Nanobody design against a rhodanese-like protein from Terriglobales

The nanobody covered a surface of the target, a rhodanese-like domain-containing protein from Terriglobales, formed by a helix near the N-terminus, a helix near the C-terminus and the loop that follows the latter. All structures and binding effects described here were computed, not measured.

Target sequence: MKTLTVEELVQTLNANGAKPLLFHVGSHMLYVQAHIPGSEYLGASSTSQGIQNLAKRVSDLPKKTAIVLYCGCCPWSHCPNVNPAYDTLRQMGFTNVKVLYLANNFGTDWVDKGYPVAKGD

Starting nanobody: EVQLLESGGGLVQAGDSLRLSCAASGRTSSIYRMGWFRQAPGKEREFVAAIVWSSGRTYYADSVKGRFTISRDNAKNTVYLQMNSLKPEDTAIYYCAALLKGVVSPASSPSGYTYWGQGTQVTVSS

In silico complex, binder last:
Amino acid sequence: MKTLTVEELVQTLNANGAKPLLFHVGSHMLYVQAHIPGSEYLGASSTSQGIQNLAKRVSDLPKKTAIVLYCGCCPWSHCPNVNPAYDTLRQMGFTNVKVLYLANNFGTDWVDKGYPVAKGD
Amino acid sequence: EVQLLESGGGLVQAGDSLRLSCAASGRTSSIYRMGWFRQAPGKEREFVAAIVWSSGRTYYADSVKGRFTISRDNAKNTVYLQMNSLKPEDTAIYYCAALLKGVVSPASSPSGYTYWGQGTQVTVSS
């Protein structure tokens, strides 16, 4: 899976221009507690419903659309949600899909660093 | 535009307390987070503390945790830094800074803060 660092995502989010689509692919509870402002939630990608929702959401988008996936619970390498989401988007032909590199978890690597967060649905 | 004005600096002895204030004016509704930074002679500007304007969530550098407290008064558009148990190592110019809504930056990074005050000198003698 292609990854990007927190610093690289931050540079992209601060840049003038089109922002990537941000999908929180983990549990709804973690999304509600804290997510990157502008993130969309479509259900956990470990579930068939979450994958179906993701596929519907992107089905009419250009295949070069920039998409960033992240999960709240775990290191990016241990998240059960990012692999299914990434594979689904790649199989649909999306060429600009990256997973946010979280060495520990979203709380430690984003929230506790003081990056801006949104809450709720 | 946002203008920031620090006050409350001075000369104190080790162990003393001091309270800094930072009054914000202008388009203060655009502020997401306020921060305090300090710079000692010959050193780089260093993060001290930050507070998220709407939520009141706070962040502290390890070197000041437990001794310094950041707080806010949203009605007065003012943030405060209560500095207790001051040490000679706390001697620096203290700067107030504002991070605007829409800017994505960690609390400790000075590069994300758009507006800065002129600074107030804090000197702690032994």
């Amino acid at each position: 899976m292609k990854t990007l660092t927190v610093e690289e995502l931050v540079q992209t989010l601060n840049a003038n221009g089109a922002k990537p689509l941000l999908f929180h692919v983990g549990s709804h509870m973690l999304y509600v507690q804290a997510h990157i402002p502008g993130s969309e939630y479509l259900g956990a990608s470990s579930t068939s419903q979450g994958i179906q929702n993701l596929a519907k959401r992107v089905s009419d988008l250009p295949k070069k659309t920039a998409i960033v996936l992240y999960c709240g619970c775990c290191p990016w390498s241990h998240c059960p949600n990012v692999n299914p989401a990434y594979d689904t988007l790649r199989q649909m032909g999306f060429t600009n899909v990256k997973v946010l590199y979280l060495a520990n978890n979203f709380g430690t690597d984003w929230v506790d660093k003081g990056y801006p967060v949104a809450k709720g649905d | 535009e946002v203008q920031l004005l620090e006050s409350g600096g001075g000369l104190v002895q080790a162990g003393d307390s001091l309270r800094l204030s930072c009054a914000a004016s202008g388009r203060t509704s655009s502020i997401y987070r306020m921060g305090w930074f300090r710079q000692a002679p010959g050193k780089e500007r260093e993060f001290v503390a930050a507070i998220v304007w709407s939520s009141g969530r706070t962040y502290y550098a390890d070197s000041v945790k437990g001794r310094f407290t950041i707080s806010r008064d949203n009605a007065k558009n003012t943030v405060y830094l209560q500095m207790n148990s001051l040490k000679p190592e706390d001697t620096a110019i203290y700067y107030c800074a504002a991070l605007l809504k829409g800017v994505v930056s960690p609390a400790s990074s000075p590069s994300g803060y758009t507006y800065w005050g002129q600074g107030t000198q804090v000197t702690v003698s032994s």

Residues are numbered sequentially along each chain, without an antibody numbering scheme. At the start, the binder's Val104 in CDR3 lay against the target's Val10, Leu13 and Trp110. Other residues from all three CDRs met the target's stretch from Val111 to Pro116, often through hydrogen bonds to its backbone. Each round made replacements in the reference, the best design so far, and was compared with it.

Round 1 made S105W/P106F in CDR3. The binder's Ser105 had grazed the target's Gly114, Tyr115 and Pro116, while Pro106 had rested against Lys113 and Tyr115. The variant scored far below the reference and could not be placed reliably on the target. Adjacent aromatic rings may have been too bulky where the loop ran so close to the target.

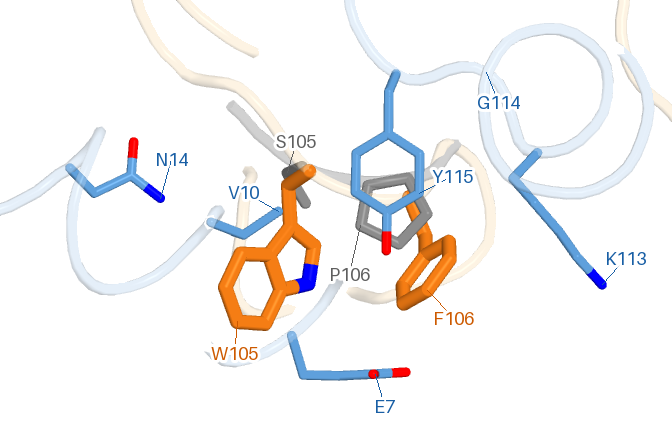
S105W/P106F laid onto the earlier pose near the target's Val10, Asn14 and Lys113 to Tyr115, with old side chains gray, new ones orange and target residues blue. Only one of the repeated predictions is pictured each time, with dashes for its possible hydrogen bonds; the description keeps to bonds found in a majority of the models.

In round 2, G102H/P106D replaced the CDR3 glycine that brushed the target's Asn14 and the proline next to Lys113 and Tyr115. Predicted binding was essentially unchanged, and the reference was kept. His102 remained at the fringe, and Asp106 took over the proline's contacts. The proline ring therefore seemed dispensable, although the aspartate formed no salt bridge with the nearby lysine.

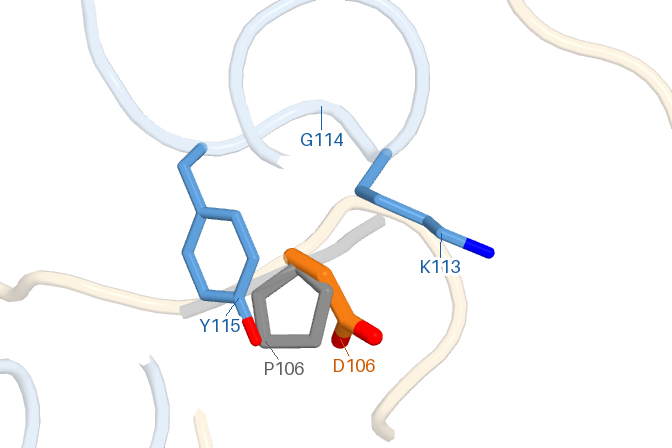
P106D beside the target's Lys113, Gly114 and Tyr115.

Round 3 tested R57Y/A107Y. Arg57 in the binder's CDR2 had formed a salt bridge with the target's Asp112, and Ala107 in CDR3 a backbone-to-backbone hydrogen bond with Lys113. Predicted binding was greatly reduced, and no dependable complex emerged. Tyrosine cannot supply arginine's positive charge, and a ring at 107 may have kept the backbones apart.

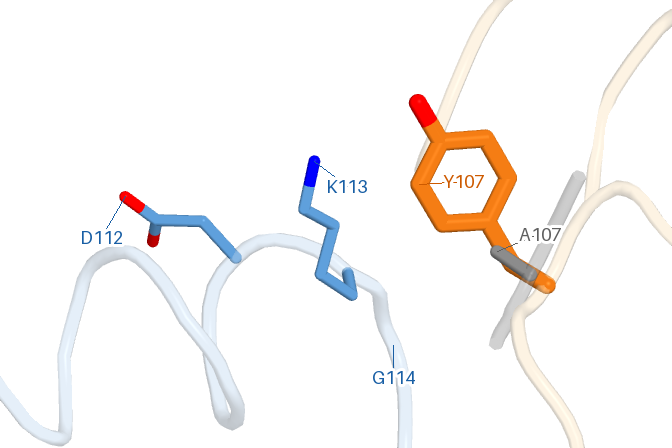
A107Y beside the target's Asp112, Lys113 and Gly114.

G102S/P106G, in round 4, again changed the binder residues bordering the target's Asn14 and its Lys113 and Tyr115. This variant was predicted to bind more weakly. Ser102 touched Asn14 as lightly as before, but Gly106 only skimmed Lys113 to Tyr115. Removing the side chain at 106 probably cost packing and made the loop more flexible.

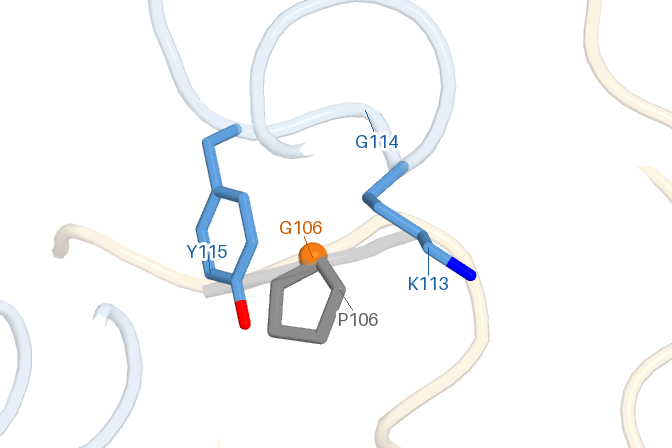
P106G beside the target's Lys113, Gly114 and Tyr115.

Round 5 combined S105G/P106F, removing the serine side chain near the target's Gly114 to Pro116 and exchanging the proline against Lys113 and Tyr115. It scored far below the reference, with no trustworthy binding mode. Shrinking residue 105 evidently did not rescue a design with phenylalanine at 106, and the glycine may have loosened the loop as well.

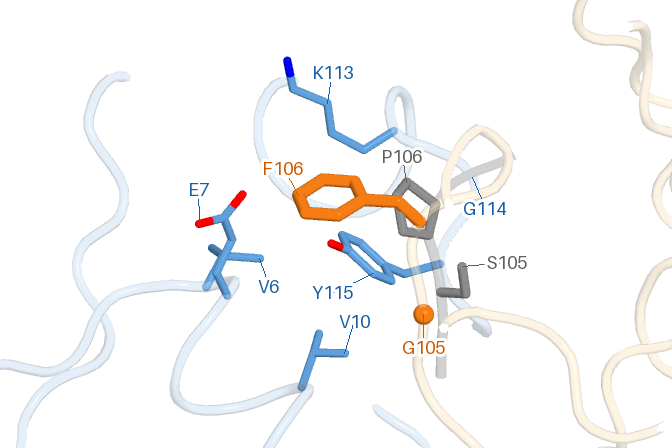
S105G/P106F near the target's Val10 and Lys113 to Tyr115.

The replacements in round 6 were R57S/V103P. The binder's Arg57 had paired with the target's Asp112, and Val103 had lightly touched Asn14 and Pro116. Predicted binding was reduced. Pro103 kept those light contacts, but Ser57 made no lasting contact, and the binder's Tyr59 lost its hydrogen bond to the backbone of the target's Val111. The loss of these CDR2 interactions was the likelier cause, though proline could also have strained CDR3.

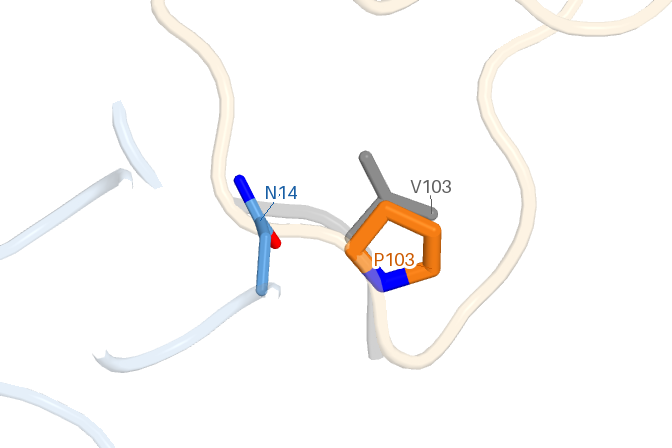
V103P beside the target's Asn14.

Round 7 introduced Y32F/S105T. Tyr32 in the binder's CDR1 had leaned on the target's Pro116, and Ser105 had sat just at Gly114 to Pro116. The variant fell far below the reference, and its position on the target was uncertain. The tyrosine hydroxyl may have mattered, or threonine's branched side chain may have fitted poorly at 105. The pair did not separate these possibilities.

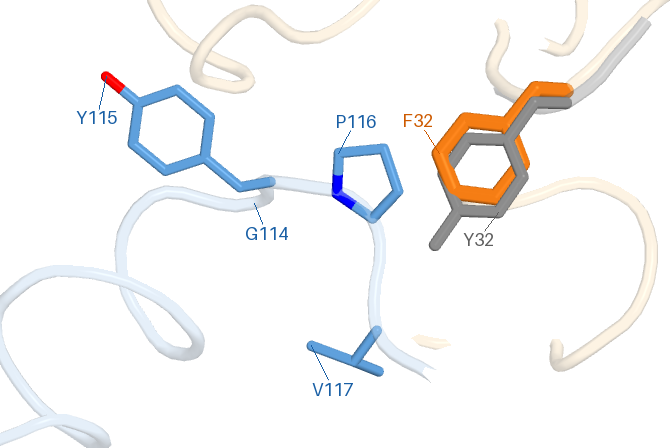
Y32F beside the target's Gly114, Tyr115, Pro116 and Val117.

In round 8, V103A/P106S altered the valine at the edge of the target's Asn14 and Pro116 and the proline against Lys113 and Tyr115. The design scored about level with the reference, which stayed in place. Both new residues kept the earlier contacts. The valine apparently contributed little, and serine, like aspartate, seemed an adequate compact substitute at 106.

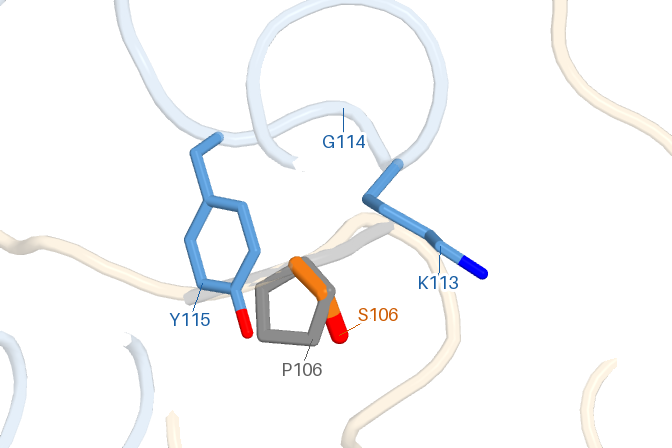
P106S beside the target's Lys113, Gly114 and Tyr115.

Round 9 applied S105R/P106L to the serine and proline that faced the target's Lys113 to Pro116. The variant was predicted to bind much more weakly and had no well-defined placement. Both new side chains were larger, so crowding against the target was again a plausible explanation.

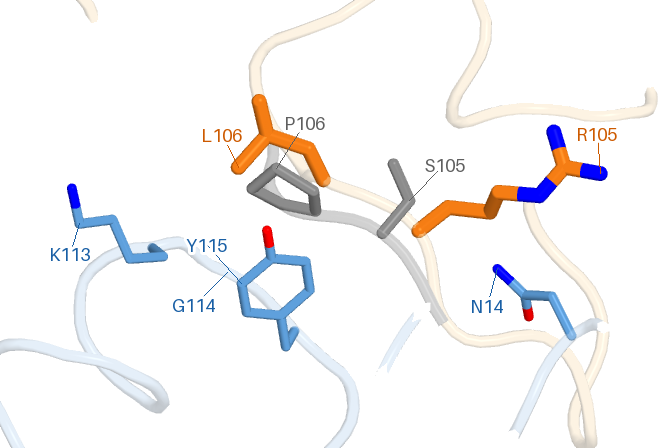
S105R/P106L near the target's Asn14 and Lys113 to Tyr115.

Round 10 made V104Y/S105A. The binder's Val104 had contacted the target's Val10, Leu13 and Trp110, with a hydrogen bond from its backbone to Asn14, while Ser105 had grazed Gly114 to Pro116. Predicted binding was improved, and this design became the reference. Tyr104 kept the valine's interactions, added packing against Asn14 and Pro37, and hydrogen-bonded to the Pro37 backbone. Ala105 behaved much like the serine. The tyrosine was the likely source of the gain, since its ring could cover more of the hydrophobic patch and carry a hydroxyl to the polar rim, but it was not tested alone.

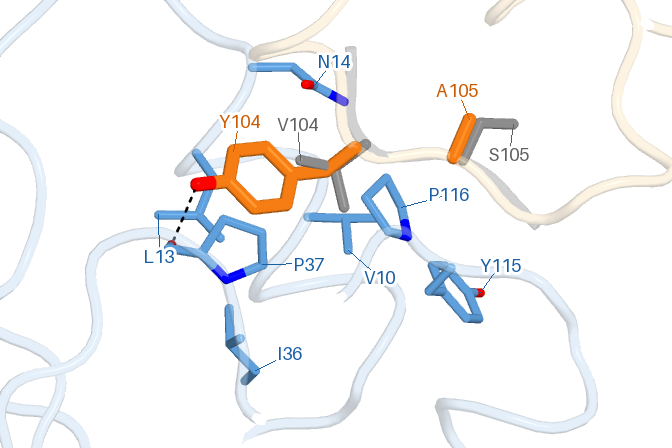
V104Y/S105A among the target's Val10, Leu13, Asn14, Pro37, Tyr115 and Pro116.

A105G/P106W followed in round 11. The binder's Ala105 had lightly met the target's Gly114 to Pro116, and Pro106 still lay against Lys113 and Tyr115. The variant scored far below the new reference and gave no credible complex. As in round 5, a glycine next to a large aromatic residue seemed ill suited to this part of the loop.

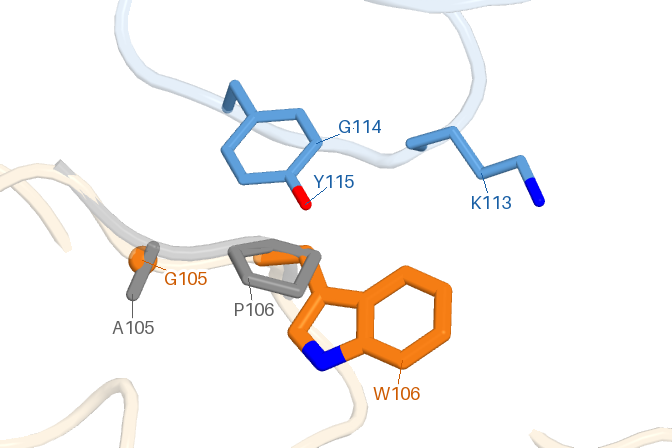
A105G/P106W beside the target's Lys113, Gly114 and Tyr115.

Round 12 paired R57S/P106F, changing the binder's partner for the target's Asp112 and its proline at Lys113 and Tyr115. Predicted binding was sharply reduced. Ser57 lost steady touch with the target, whereas Phe106 still lay against Lys113 and Tyr115. A ring could thus be placed at 106, but it did not make up for the missing salt bridge and may have added to the loss.

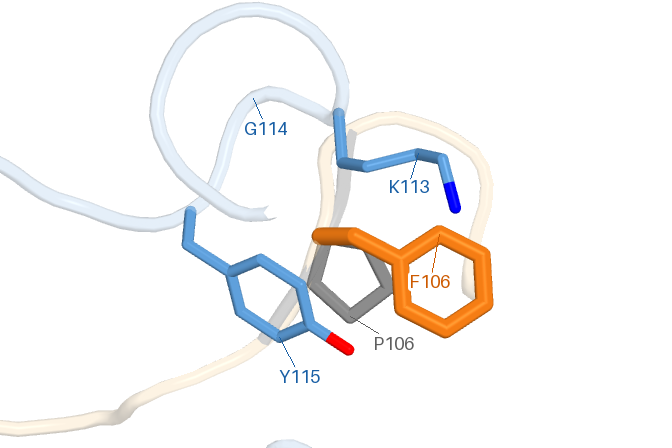
P106F beside the target's Lys113, Gly114 and Tyr115.

In round 13, G102M/P106L replaced the glycine near the target's Asn14 and the proline against Lys113 and Tyr115. The design was predicted to bind far more weakly. Both new residues kept the old contacts. Elsewhere, the binder's Arg57 gained packing with the target's Val111 and Tyr104 with Pro116, but Tyr104 lost its hydrogen bond to the Pro37 backbone. Because 102 had accepted histidine, the leucine was the stronger suspect, perhaps shifting the loop and the tyrosine with it.

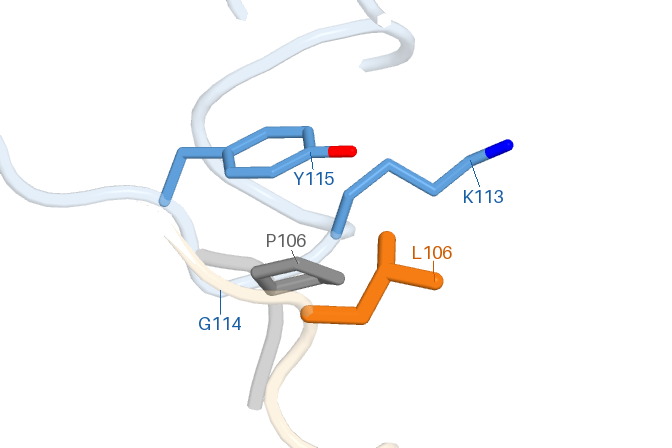
P106L beside the target's Lys113, Gly114 and Tyr115.

Round 14 tested L99I/Y104V. Leu99 in CDR3 had made no persistent target contact, while Tyr104 had spanned the target's Val10, Leu13, Asn14, Pro37 and Trp110. The result was far below the reference. Ile99 also stayed off the target. Val104 touched Val10, Leu13, Trp110 and Pro116 and kept the backbone bond to Asn14, but no longer reached Pro37. This supported the value of the tyrosine, although isoleucine might also have disturbed the base of the loop.

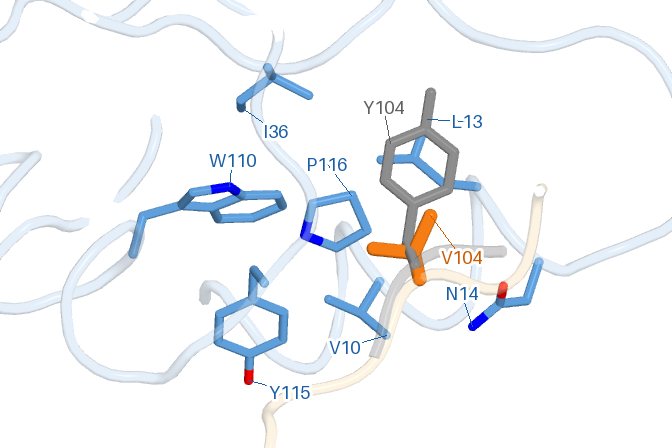
Y104V among the target's Val10, Leu13, Asn14, Trp110 and Pro116.

R57Y/Y104R, in round 15, exchanged the binder's arginine at the target's Asp112 and its tyrosine on the patch around Leu13. Predicted binding dropped steeply, and the nanobody found no reliable position. The salt bridge was no longer possible, and a charged side chain at 104 was probably a poor match for a largely nonpolar surface.

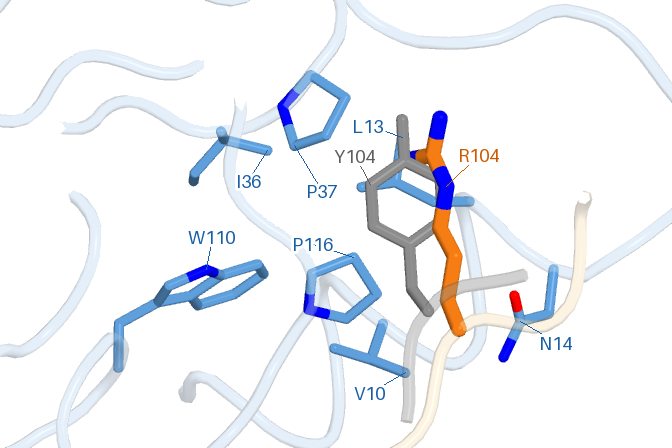
Y104R among the target's Val10, Leu13, Asn14, Pro37 and Trp110.

Round 16 made A105L/P106W, at the alanine skimming the target's Gly114 to Pro116 and the proline against Lys113 and Tyr115. The variant scored far below the reference, and its placement could not be trusted. The result resembled rounds 1 and 9, which had also enlarged both residues, and again suggested limited room.

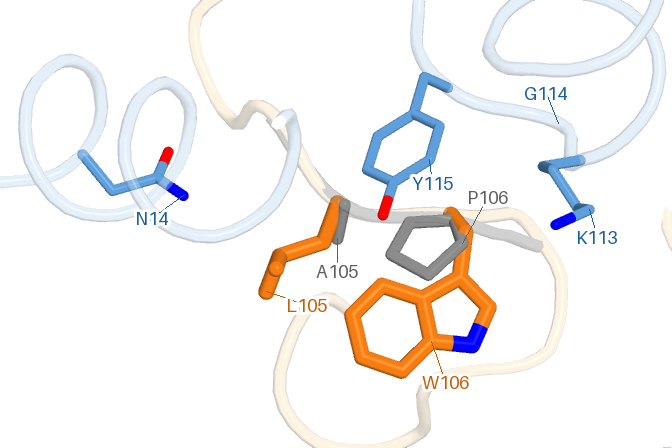
A105L/P106W near the target's Asn14 and Lys113 to Tyr115.

Round 17 introduced R33N/S108P. Arg33 in CDR1 had hydrogen-bonded to the backbone of the target's Gly114, and Ser108 in CDR3 had made no steady contact. The variant was predicted to bind more tightly and became the reference. Asn33 made no stable contact, and Pro108 just reached Lys113. The binder's Ala107 moved its backbone hydrogen bond from Lys113 to Gly114 and also settled against that glycine, while Pro106 lost its packing with Lys113. Removing the arginine may have freed Gly114 for CDR3, and proline may have stiffened the loop, but neither replacement was isolated.

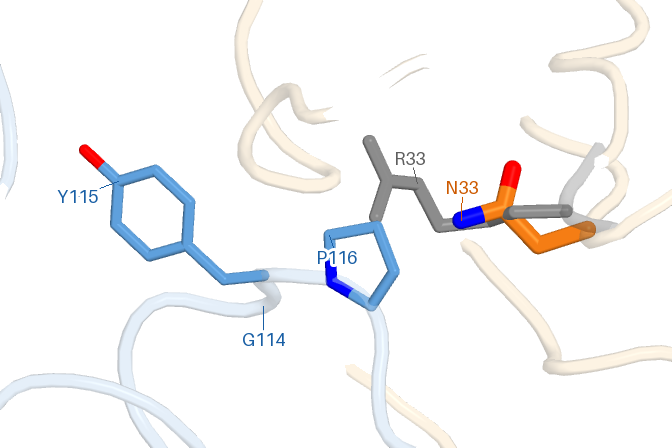
R33N beside the target's Gly114, Tyr115 and Pro116.

In round 18, V103I/Y104N changed the valine bordering the target's Asn14 and Pro116 and the tyrosine that reached from Val10 to Pro37. Predicted binding was reduced. Ile103 remained peripheral. Asn104 kept contact with Val10 and Leu13 and the backbone bond to Asn14, and it added a further hydrogen bond to Asn14, but it lost Pro37 and Trp110. The added polar contact apparently did not compensate for the ring and its reach.

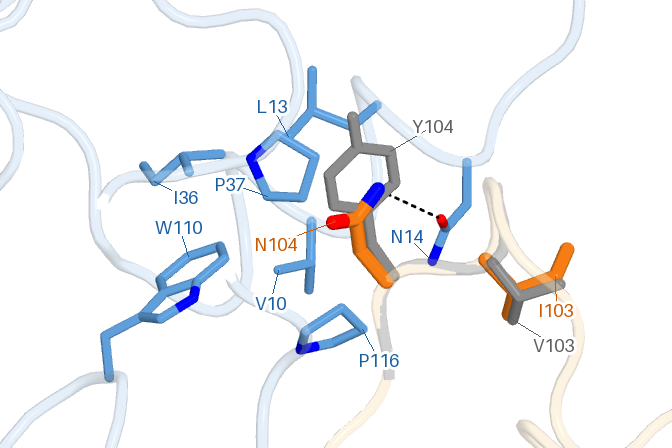
V103I/Y104N among the target's Val10, Leu13, Asn14, Pro37, Trp110 and Pro116.

The best design overall came from round 17 and carried R33N/V104Y/S105A/S108P. It scored far above the starting nanobody, and its interface was predicted with confidence. In this model, the binder's Tyr32 also hydrogen-bonded to the backbone of the target's Val117, and Arg57 lay against Val111.

Final nanobody: EVQLLESGGGLVQAGDSLRLSCAASGRTSSIYNMGWFRQAPGKEREFVAAIVWSSGRTYYADSVKGRFTISRDNAKNTVYLQMNSLKPEDTAIYYCAALLKGVYAPAPSPSGYTYWGQGTQVTVSS

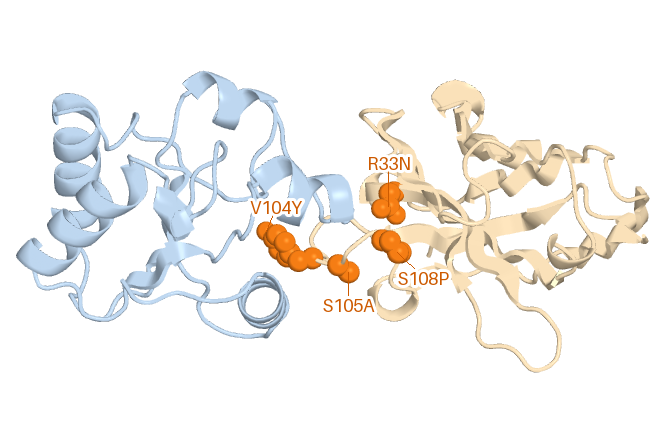
The final complex, with the target pale blue, the binder pale orange and side chains that differ from the start shown as orange spheres.

The predictions favored a tyrosine at binder position 104, covering the target's Val10, Leu13 and Trp110 and hydrogen-bonding to the Pro37 backbone. Designs with valine, asparagine or arginine there did less well. They also favored keeping Arg57 for the target's Asp112, Tyr59 for the Val111 backbone, and Tyr32 for Pro116 and Val117. Along the target's Lys113 to Pro116, the preference was for compact binder residues: alanine or serine at 105, proline, serine or aspartate at 106, and alanine at 107, whose backbone bonded to Gly114 in the design carrying Asn33 and Pro108. Positions 102 and 103 were peripheral and tolerated some change. Since all replacements were tested in pairs, these preferences remain inferences, but the predictions argued against bulky residues at 105 to 107, glycine at 105 or 106, and loss of the positive charge at 57.